Side-chain chemistry of a minibinder for O-acetyl-ADP-ribose deacetylase

How does a protein grip a surface that is partly bare backbone and partly charged side chains? This site on bacterial O-acetyl-ADP-ribose deacetylase consists mostly of loops, including a run of glycines, with arginines, aspartates, a valine and a tyrosine nearby. Its polar groups are well served by water, so a binder must compensate for whatever water it displaces.

Target sequence: MATFNLIKGDITTMQVDAIVNAANTSLRGGGGVDGAIHRAAGPQLDEACRKLNGCPTGEAKVTPGFNLPAKYVIHTPGPVWHGGHNNEPQLLKNSYVNSLKRAVENHCQTVAFPSISTGVYDFPLNQAAKIAIDAIESFDAQLAVTMVCFDSGTYSAYENELKERE

Starting binder, 85 residues: LIELLYRIAKPTYRFLDRLQDRTNQQVNRISARLEARKAARGGSDVKSPEDRADEAEEERKHRILDAIMRAMEAVSDYMEALKAL

Here is the predicted structure of the unmutated complex.
Amino acid sequence: MATFNLIKGDITTMQVDAIVNAANTSLRGGGGVDGAIHRAAGPQLDEACRKLNGCPTGEAKVTPGFNLPAKYVIHTPGPVWHGGHNNEPQLLKNSYVNSLKRAVENHCQTVAFPSISTGVYDFPLNQAAKIAIDAIESFDAQLAVTMVCFDSGTYSAYENELKERE
Amino acid sequence: LIELLYRIAKPTYRFLDRLQDRTNQQVNRISARLEARKAARGGSDVKSPEDRADEAEEERKHRILDAIMRAMEAVSDYMEALKAL
């Protein structure tokens, strides 16, 4: 089973086999962690993303890491929250599961995730933390997974969910 | 005033997100059209005036996507600055 670790930090500095990008469906960049990853990776990342022809919500596609310390970037568009009745919980789960599958396919042992969809896409943070931890801890592979939270509010939500599982 | 600025910035970001997606779909259709014409002529790299026009339009749309991405970053940075207040 995959292991779950939690830190507060900057995902673009992680020395892991793969980092996950909370992308949009075009894969062509944006603000937040997506923008930070593109800036740190350099312009070759967008050049590679152009060739992928987008990615459906809940699916995941891989590029090299280019100028990042990570070997790969796994791009996954999470759902936009519209109240929870448009399959958003399942789509968020799919983003985590499909990203983990891409990591295994590329022989990764270490993977770092941001909190997918909990920024401008408005997925409720406590529900998202539960979905992320369930998806990662139930994934049948030898992966060391780190959730990298940029801000204290996000970190606290994941920390509280982990405490409730003790 | 801060609340009003958030109420404008978030929909602006989501509009840019939709525009980026729509523009990228247009790029994908041009790419598919180019590939279909190449297949129809047996895979030859000899380009027609239609191929050259499509390639130019594809490159123009890539420049538009670059501009949209920069706008999305700017709006996101603005929203983060508002949270710090």
């Amino acid at each position: 089973m995959a292991t779950f670790n939690l830190i507060k930090g900057d995902i673009t500095t992680m020395q892991v086999d793969a980092i996950v990008n909370a992308a949009n469906t075009s894969l062509r960049g944006g603000g937040g962690v997506d923008g930070a990853i593109h800036r740190a990776a350099g312009p070759q990342l967008d050049e590679a993303c152009r060739k992928l022809n987008g990615c459906p919500t809940g699916e995941a596609k891989v590029t090299p890491g280019f100028n990042l310390p990570a070997k790969y970037v796994i791009h996954t568009p999470g759902p936009v929250w519209h109240g929870g009745h448009n399959n958003e919980p399942q789509l968020l789960k799919n983003s985590y599961v499909n990203s983990l599958k891409r990591a295994v396919e590329n022989h990764c042992q270490t993977v770092a995730f941001p909190s997918i969809s909990t920024g401008v896409y408005d997925f409720p943070l406590n529900q998202a933390a539960k979905i992320a931890i369930d998806a990662i801890e139930s994934f049948d592979a030898q992966l060391a997974v780190t959730m990298v939270c940029f801000d204290s509010g996000t970190y606290s939500a994941y920390e509280n969910e982990l405490k409730e599982r003790e | 005033l801060i609340e009003l600025l958030y109420r404008i910035a978030k929909p602006t970001y989501r509009f840019l997100d939709r525009l980026q997606d729509r523009t990228n779909q247009q790029v994908n259709r041009i790419s598919a059209r180019l590939e279909a014409r190449k297949a129809a002529r047996g895979g030859s790299d000899v380009k027609s005036p239609e191929d050259r026009a499509d390639e130019a339009e594809e490159e123009r749309k890539h420049r538009i996507l670059d501009a949209i991405m920069r706008a999305m970053e700017a709006v996101s940075d603005y929203m983060e600055a508002l949270k710090a207040l």

The binder meets the site with two helices. Each round tests one or two substitutions against the baseline, the best design up to that point. Nothing here is measured in an experiment; all structures and effects on binding are computed.

Round 1. What happens with tyrosine in place of Leu65, on the binder's second helix?

Prediction: Affinity is expected to fall sharply. Leu65 only grazes target Arg28, and with tyrosine the model cannot place the binder reliably. The large, rigid ring may not fit here, though there is no dependable structure to confirm it. Leucine stays.

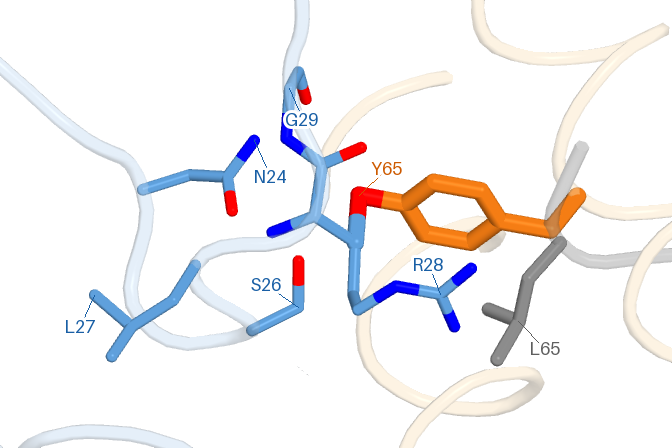
Tyrosine (orange) in place of binder Leu65 (gray), with target residues including Ser26, Arg28 and Gly29 in blue. Dashes in these pictures mark polar contacts in a single prediction; the text goes by what most predictions agree on, which may be fewer bonds.

Round 2. What does arginine in place of Met69, one turn along the same helix, do?

Prediction: The variant is expected to be a stronger binder. Methionine rests against target Gly29. Arginine keeps that contact, adds a hydrogen bond to the backbone of target Arg28 and forms a salt bridge with target Asp46. These gains appear to outweigh its closeness to the positive charge of Arg28. Arg69 enters the baseline.

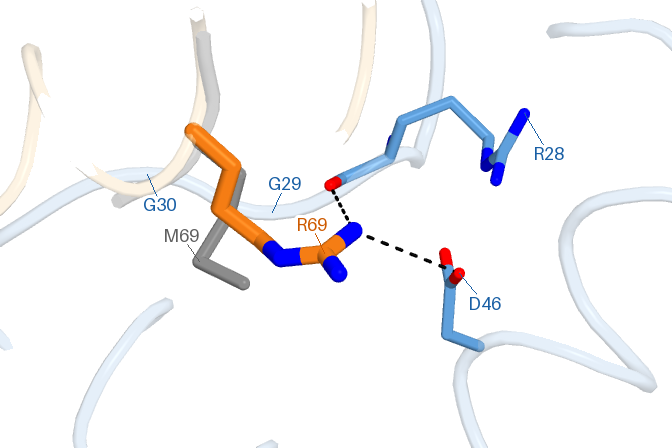
Arginine in place of binder Met69, with target Arg28, Gly29, Gly30 and Asp46.

Round 3. How does the binder fare with glutamate in place of Tyr13, on its first helix?

Prediction: Modelled affinity falls steeply. Tyr13 lies against target Gly31 and Val120 and hydrogen-bonds to the Gly31 backbone, while the glutamate variant has no trustworthy bound arrangement. A likely cost is exchanging a broad ring for a charge that neither target residue can balance. The baseline keeps tyrosine.

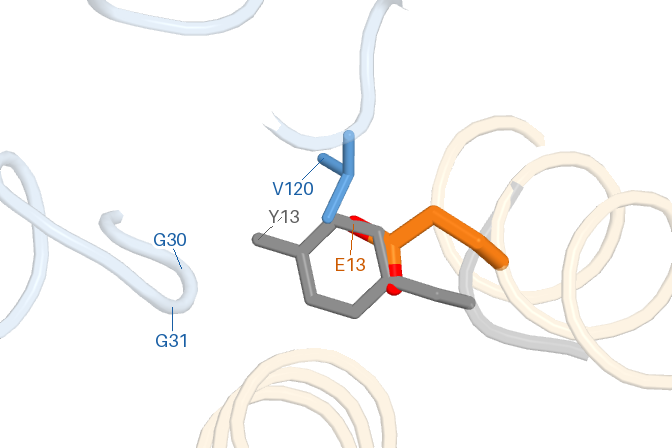
Glutamate in place of binder Tyr13, with target Gly30, Gly31 and Val120.

Round 4. What about histidine in place of Tyr13?

Prediction: This too is expected to be a much weaker binder. Histidine still touches target Val120 but loses both the packing and the hydrogen bond at Gly31, suggesting that the smaller side chain cannot span the two loops. Binder Asp17 gains a hydrogen bond to target Asn24, evidently without making up the difference. Tyr13 stays.

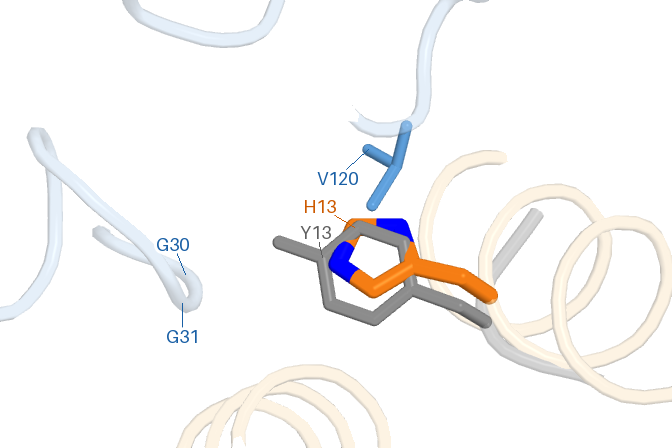
Histidine in place of binder Tyr13, with target Gly30, Gly31 and Val120.

Round 5. What follows from phenylalanine in place of Arg14, the next residue in the binder?

Prediction: Computed affinity is about unchanged. Arginine touches target Val80 and hydrogen-bonds to the backbone of Val120, whereas phenylalanine packs against target Val80, Val120 and Tyr121. Binder Asp17 trades its contacts with Tyr121 for a hydrogen bond to target Asn24, and binder Gln20 stops packing against target Ser26. Gains and losses seem to cancel, and Arg14 is retained.

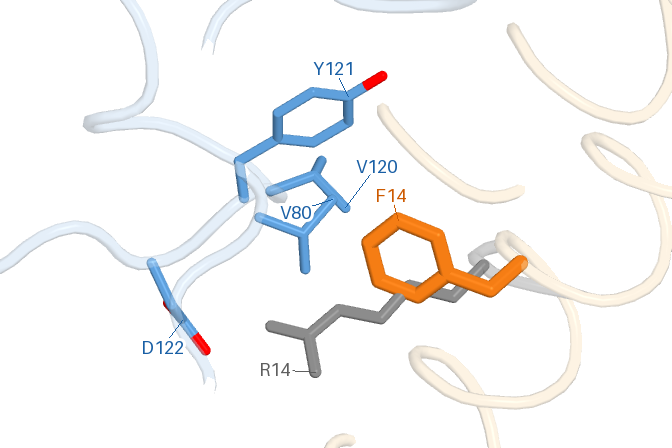
Phenylalanine in place of binder Arg14, with target Val80, Val120, Tyr121 and Asp122.

Round 6. What is the effect of leucine in place of Arg18, also on the first helix?

Prediction: Expected affinity holds roughly level. Neither side chain makes lasting contact with the target, which probably explains why removing the charge matters so little. The baseline stands.

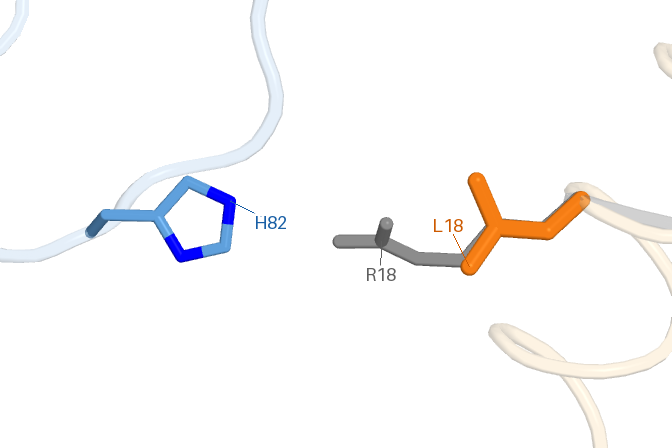
Leucine in place of binder Arg18, with target His82.

Round 7. What happens with arginine in place of Ala39, far along the binder's first helix?

Prediction: The variant is expected to bind about as well as the baseline. This position lies away from the interface, and even the long arginine finds no steady partner on the target. Alanine stays.

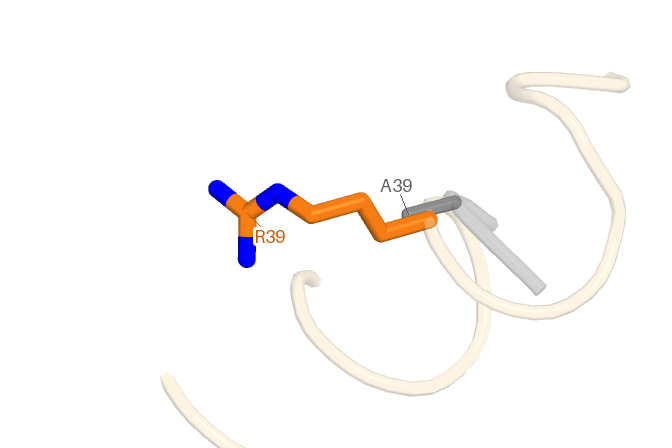
Arginine in place of binder Ala39, with no target residue near enough to draw.

Round 8. What comes of valine in place of Asn28 on the first helix, together with aspartate in place of His62 on the second?

Prediction: Modelled affinity rises. Valine packs against target Asn53, as asparagine does. Where histidine simply leans on target Arg50, aspartate forms salt bridges with target Arg28 and Arg50, and binder Glu58 also gains a bridge to Arg50. Charge pairing is a plausible explanation, but neither substitution is tested alone, so the credit cannot be divided. Both enter the baseline.

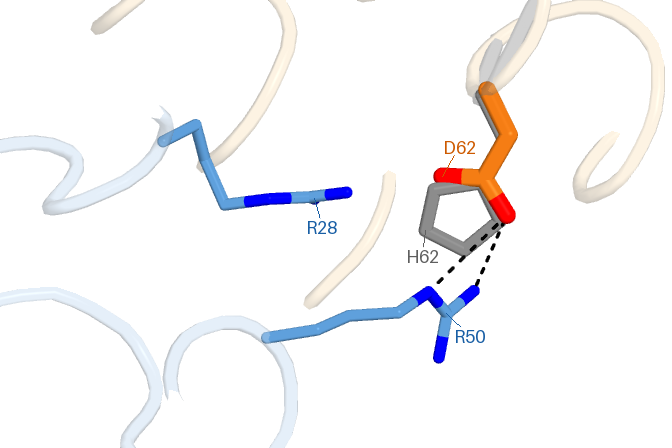
Aspartate in place of binder His62, with target Arg28 and Arg50.

Round 9. What does glutamine in place of the binder's Asn24, on the first helix, do?

Prediction: There is little change in expected affinity. Glutamine reproduces the packing against target Ser26 and Arg28 and the hydrogen bond to Arg28, so the longer amide seems to do the same job. Elsewhere, binder Lys10 picks up contact with target Val120. The baseline keeps asparagine.

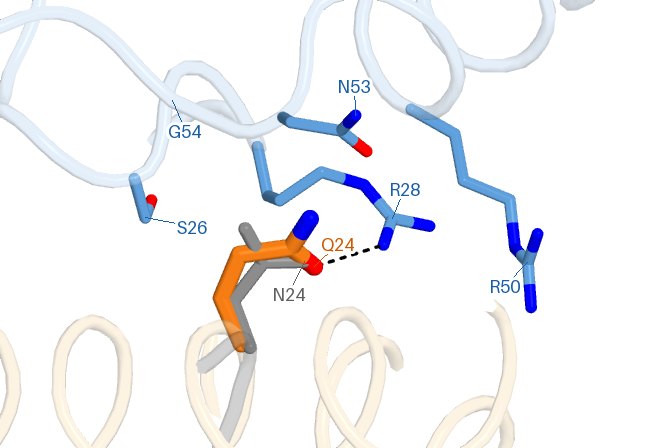
Glutamine in place of binder Asn24, with target residues including Ser26, Arg28 and Asn53.

Round 10. How does the design fare with arginine in place of Lys10 and serine in place of Asp21, both on the first helix?

Prediction: Computed affinity stays about where it is. Arg10 preserves lysine's salt bridge with target Asp122 and gains a hydrogen bond to the target Val120 backbone, while binder Arg14 loses its own bond there and finds target His82. Serine gives up aspartate's hydrogen bond to target Thr25 and only brushes Thr25 and Ser26. The pair seems to redistribute contacts without net benefit, and neither is kept.

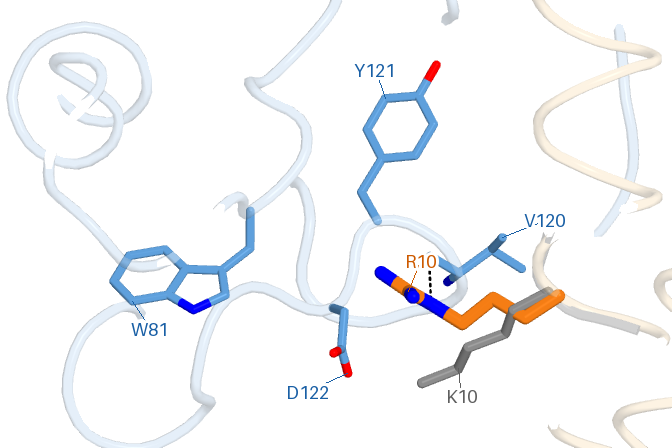
Arginine in place of binder Lys10, with target Trp81, Val120, Tyr121 and Asp122.

Round 11. What about serine in place of the binder's Asn24?

Prediction: The variant is expected to be a similarly strong binder. Serine still touches target Ser26 but loses the packing and hydrogen bond with target Arg28. Those contacts may contribute little, perhaps because binder Asp62 also engages that arginine. Asparagine remains.

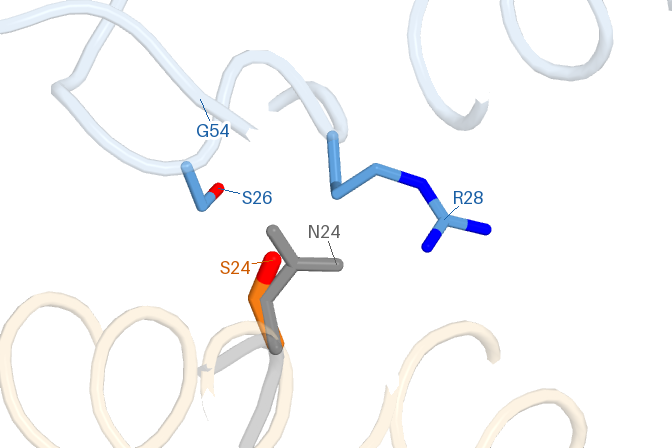
Serine in place of binder Asn24, with target Ser26, Arg28 and Gly54.

Round 12. What is the effect of isoleucine in place of Leu65?

Prediction: Affinity is expected to rise. Leucine hardly reaches target Arg28, whereas isoleucine packs against it, although binder Gln20 loses its hydrogen bond to that residue's backbone. The two side chains are the same size, so the gain probably comes from shape: branching nearer the helix may fill the gap without tyrosine's bulk. Ile65 enters the baseline.

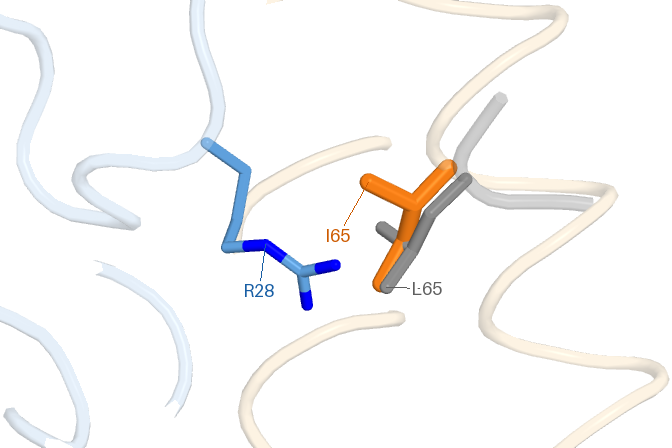
Isoleucine in place of binder Leu65, with target Arg28.

Round 13. What follows from glutamate in place of Arg14, together with isoleucine in place of the binder's Asn24?

Prediction: A much weaker binder is expected. In the baseline, Arg14 contacts target Val80 and Val120 and forms a salt bridge with Asp122, while binder Asn24 hydrogen-bonds to target Ser26 and Arg28. The variant yields no reliable complex. Glutamate may repel Asp122, and isoleucine's side chain cannot form hydrogen bonds and may fit poorly. Either or both could be responsible, and neither is kept.

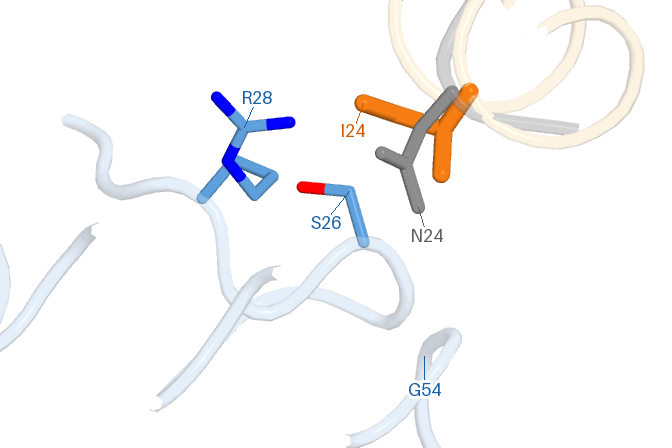
Isoleucine in place of binder Asn24, with target Ser26, Arg28 and Gly54.

Round 14. What happens with lysine in place of Arg14 and arginine in place of Lys83, near the end of the second helix?

Prediction: Modelled affinity scarcely moves. Lys14 keeps the salt bridge to target Asp122 and packs against Val120, which may offset losing the backbone hydrogen bond and the Val80 contact. Lys83 only skims target Asp151, and arginine there makes no lasting contact. The baseline is unchanged.

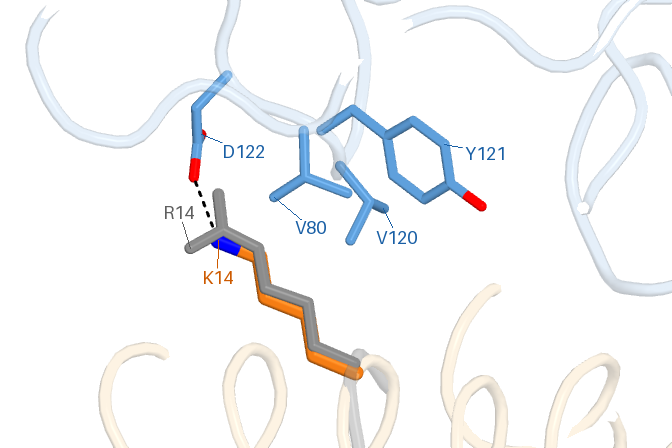
Lysine in place of binder Arg14, with target Val80, Val120, Tyr121 and Asp122.

Round 15. What comes of lysine in place of Arg14 with phenylalanine in place of Met72, on the second helix?

Prediction: Computed affinity falls a long way. Methionine lies on target Gly30; phenylalanine extends over Gly31 as well, and binder Ser76 loses its packing there. Lys14 now only grazes target Val80, without arginine's bonds to Val120 and Asp122. Binder Gln20 and Arg69 gain hydrogen bonds to the target Arg28 backbone, but binder Asp66 nears the like charge of target Asp46. Since lysine is tolerated in round 14, the ring may be shifting the binder on the glycine loop, though it is never tested alone. Both substitutions are dropped.

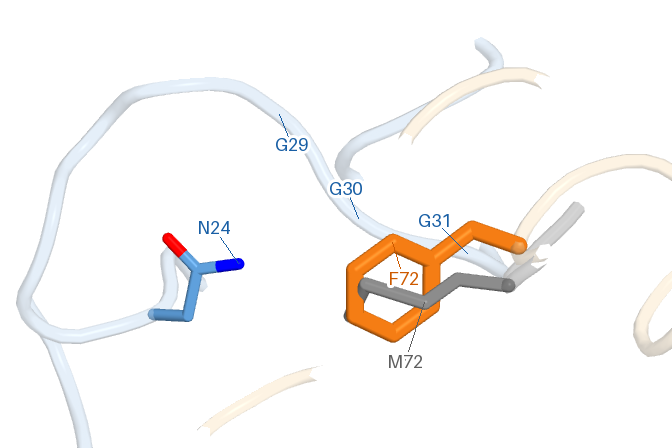
Phenylalanine in place of binder Met72, with target Asn24, Gly29, Gly30 and Gly31.

Round 16. How does the binder fare with phenylalanine in place of Tyr13 and leucine in place of Ile65?

Prediction: It is expected to be a weaker binder. Lacking the hydroxyl, phenylalanine keeps contact with target Val120 but loses the hydrogen bond and packing at Gly31. Leucine again falls short of packing against target Arg28. As in round 15, binder Gln20 and Arg69 bond to the Arg28 backbone, and binder Asp66 approaches target Asp46. Undoing round 12 could itself explain the decline, so the hydroxyl's worth remains uncertain. Neither substitution is kept.

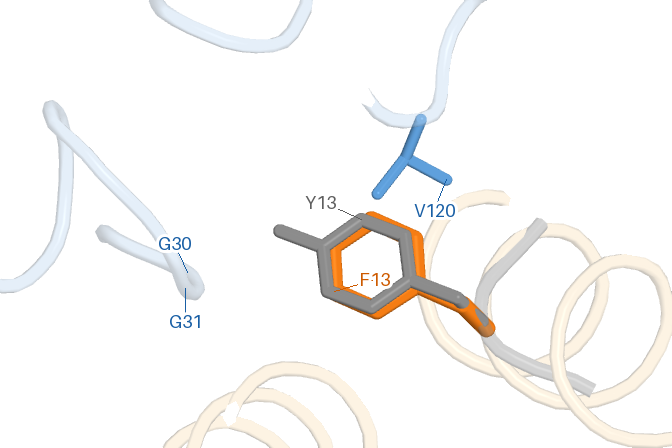
Phenylalanine in place of binder Tyr13, with target Gly30, Gly31 and Val120.

The best design overall is the baseline from round 12, carrying Val28, Asp62, Ile65 and Arg69. It is expected to be a far stronger binder than the start, and its interface is modelled with confidence.

Final binder: LIELLYRIAKPTYRFLDRLQDRTNQQVVRISARLEARKAARGGSDVKSPEDRADEAEEERKDRIIDAIRRAMEAVSDYMEALKAL

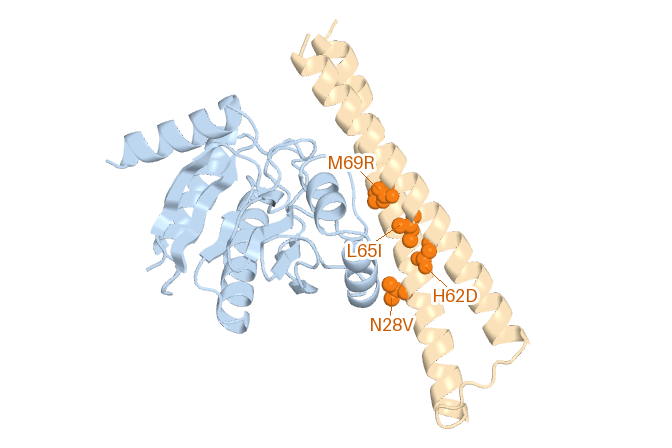
The whole final complex, with the target pale blue, the binder pale orange and the side chains that differ from the start as orange spheres.

What does this target want from a binder? On the first helix, the predictions favor tyrosine at position 13, spanning target Gly31 and Val120. Binder Lys10 and Arg14 pair with target Asp122, although phenylalanine also serves at position 14. Polar side chains at binder positions 17, 20 and 21 hydrogen-bond to the target loop from Asn24 to Gly29. Binder position 24 accepts asparagine, glutamine or serine, and positions 18 and 39 seem to matter little.

On the second helix, the favored design sets acids at positions 58, 62 and 73 against the target's arginines, with Asp62 supported only in combination with Val28. Isoleucine suits position 65, beside target Arg28. Arginine is preferred to methionine at position 69, though the final model retains only its packing against target Gly29. Binder Met72 and Ser76 cover the glycine run, and Met79 meets target Val120.

The predictions argue against glutamate or histidine at binder position 13 and tyrosine at 65. On the less certain evidence of paired substitutions, they also discourage phenylalanine at 72, and glutamate at 14 combined with isoleucine at 24. Overall, they favor complementary charges, hydrogen bonds to exposed backbone, and side chains that fit closely against the loops without crowding them.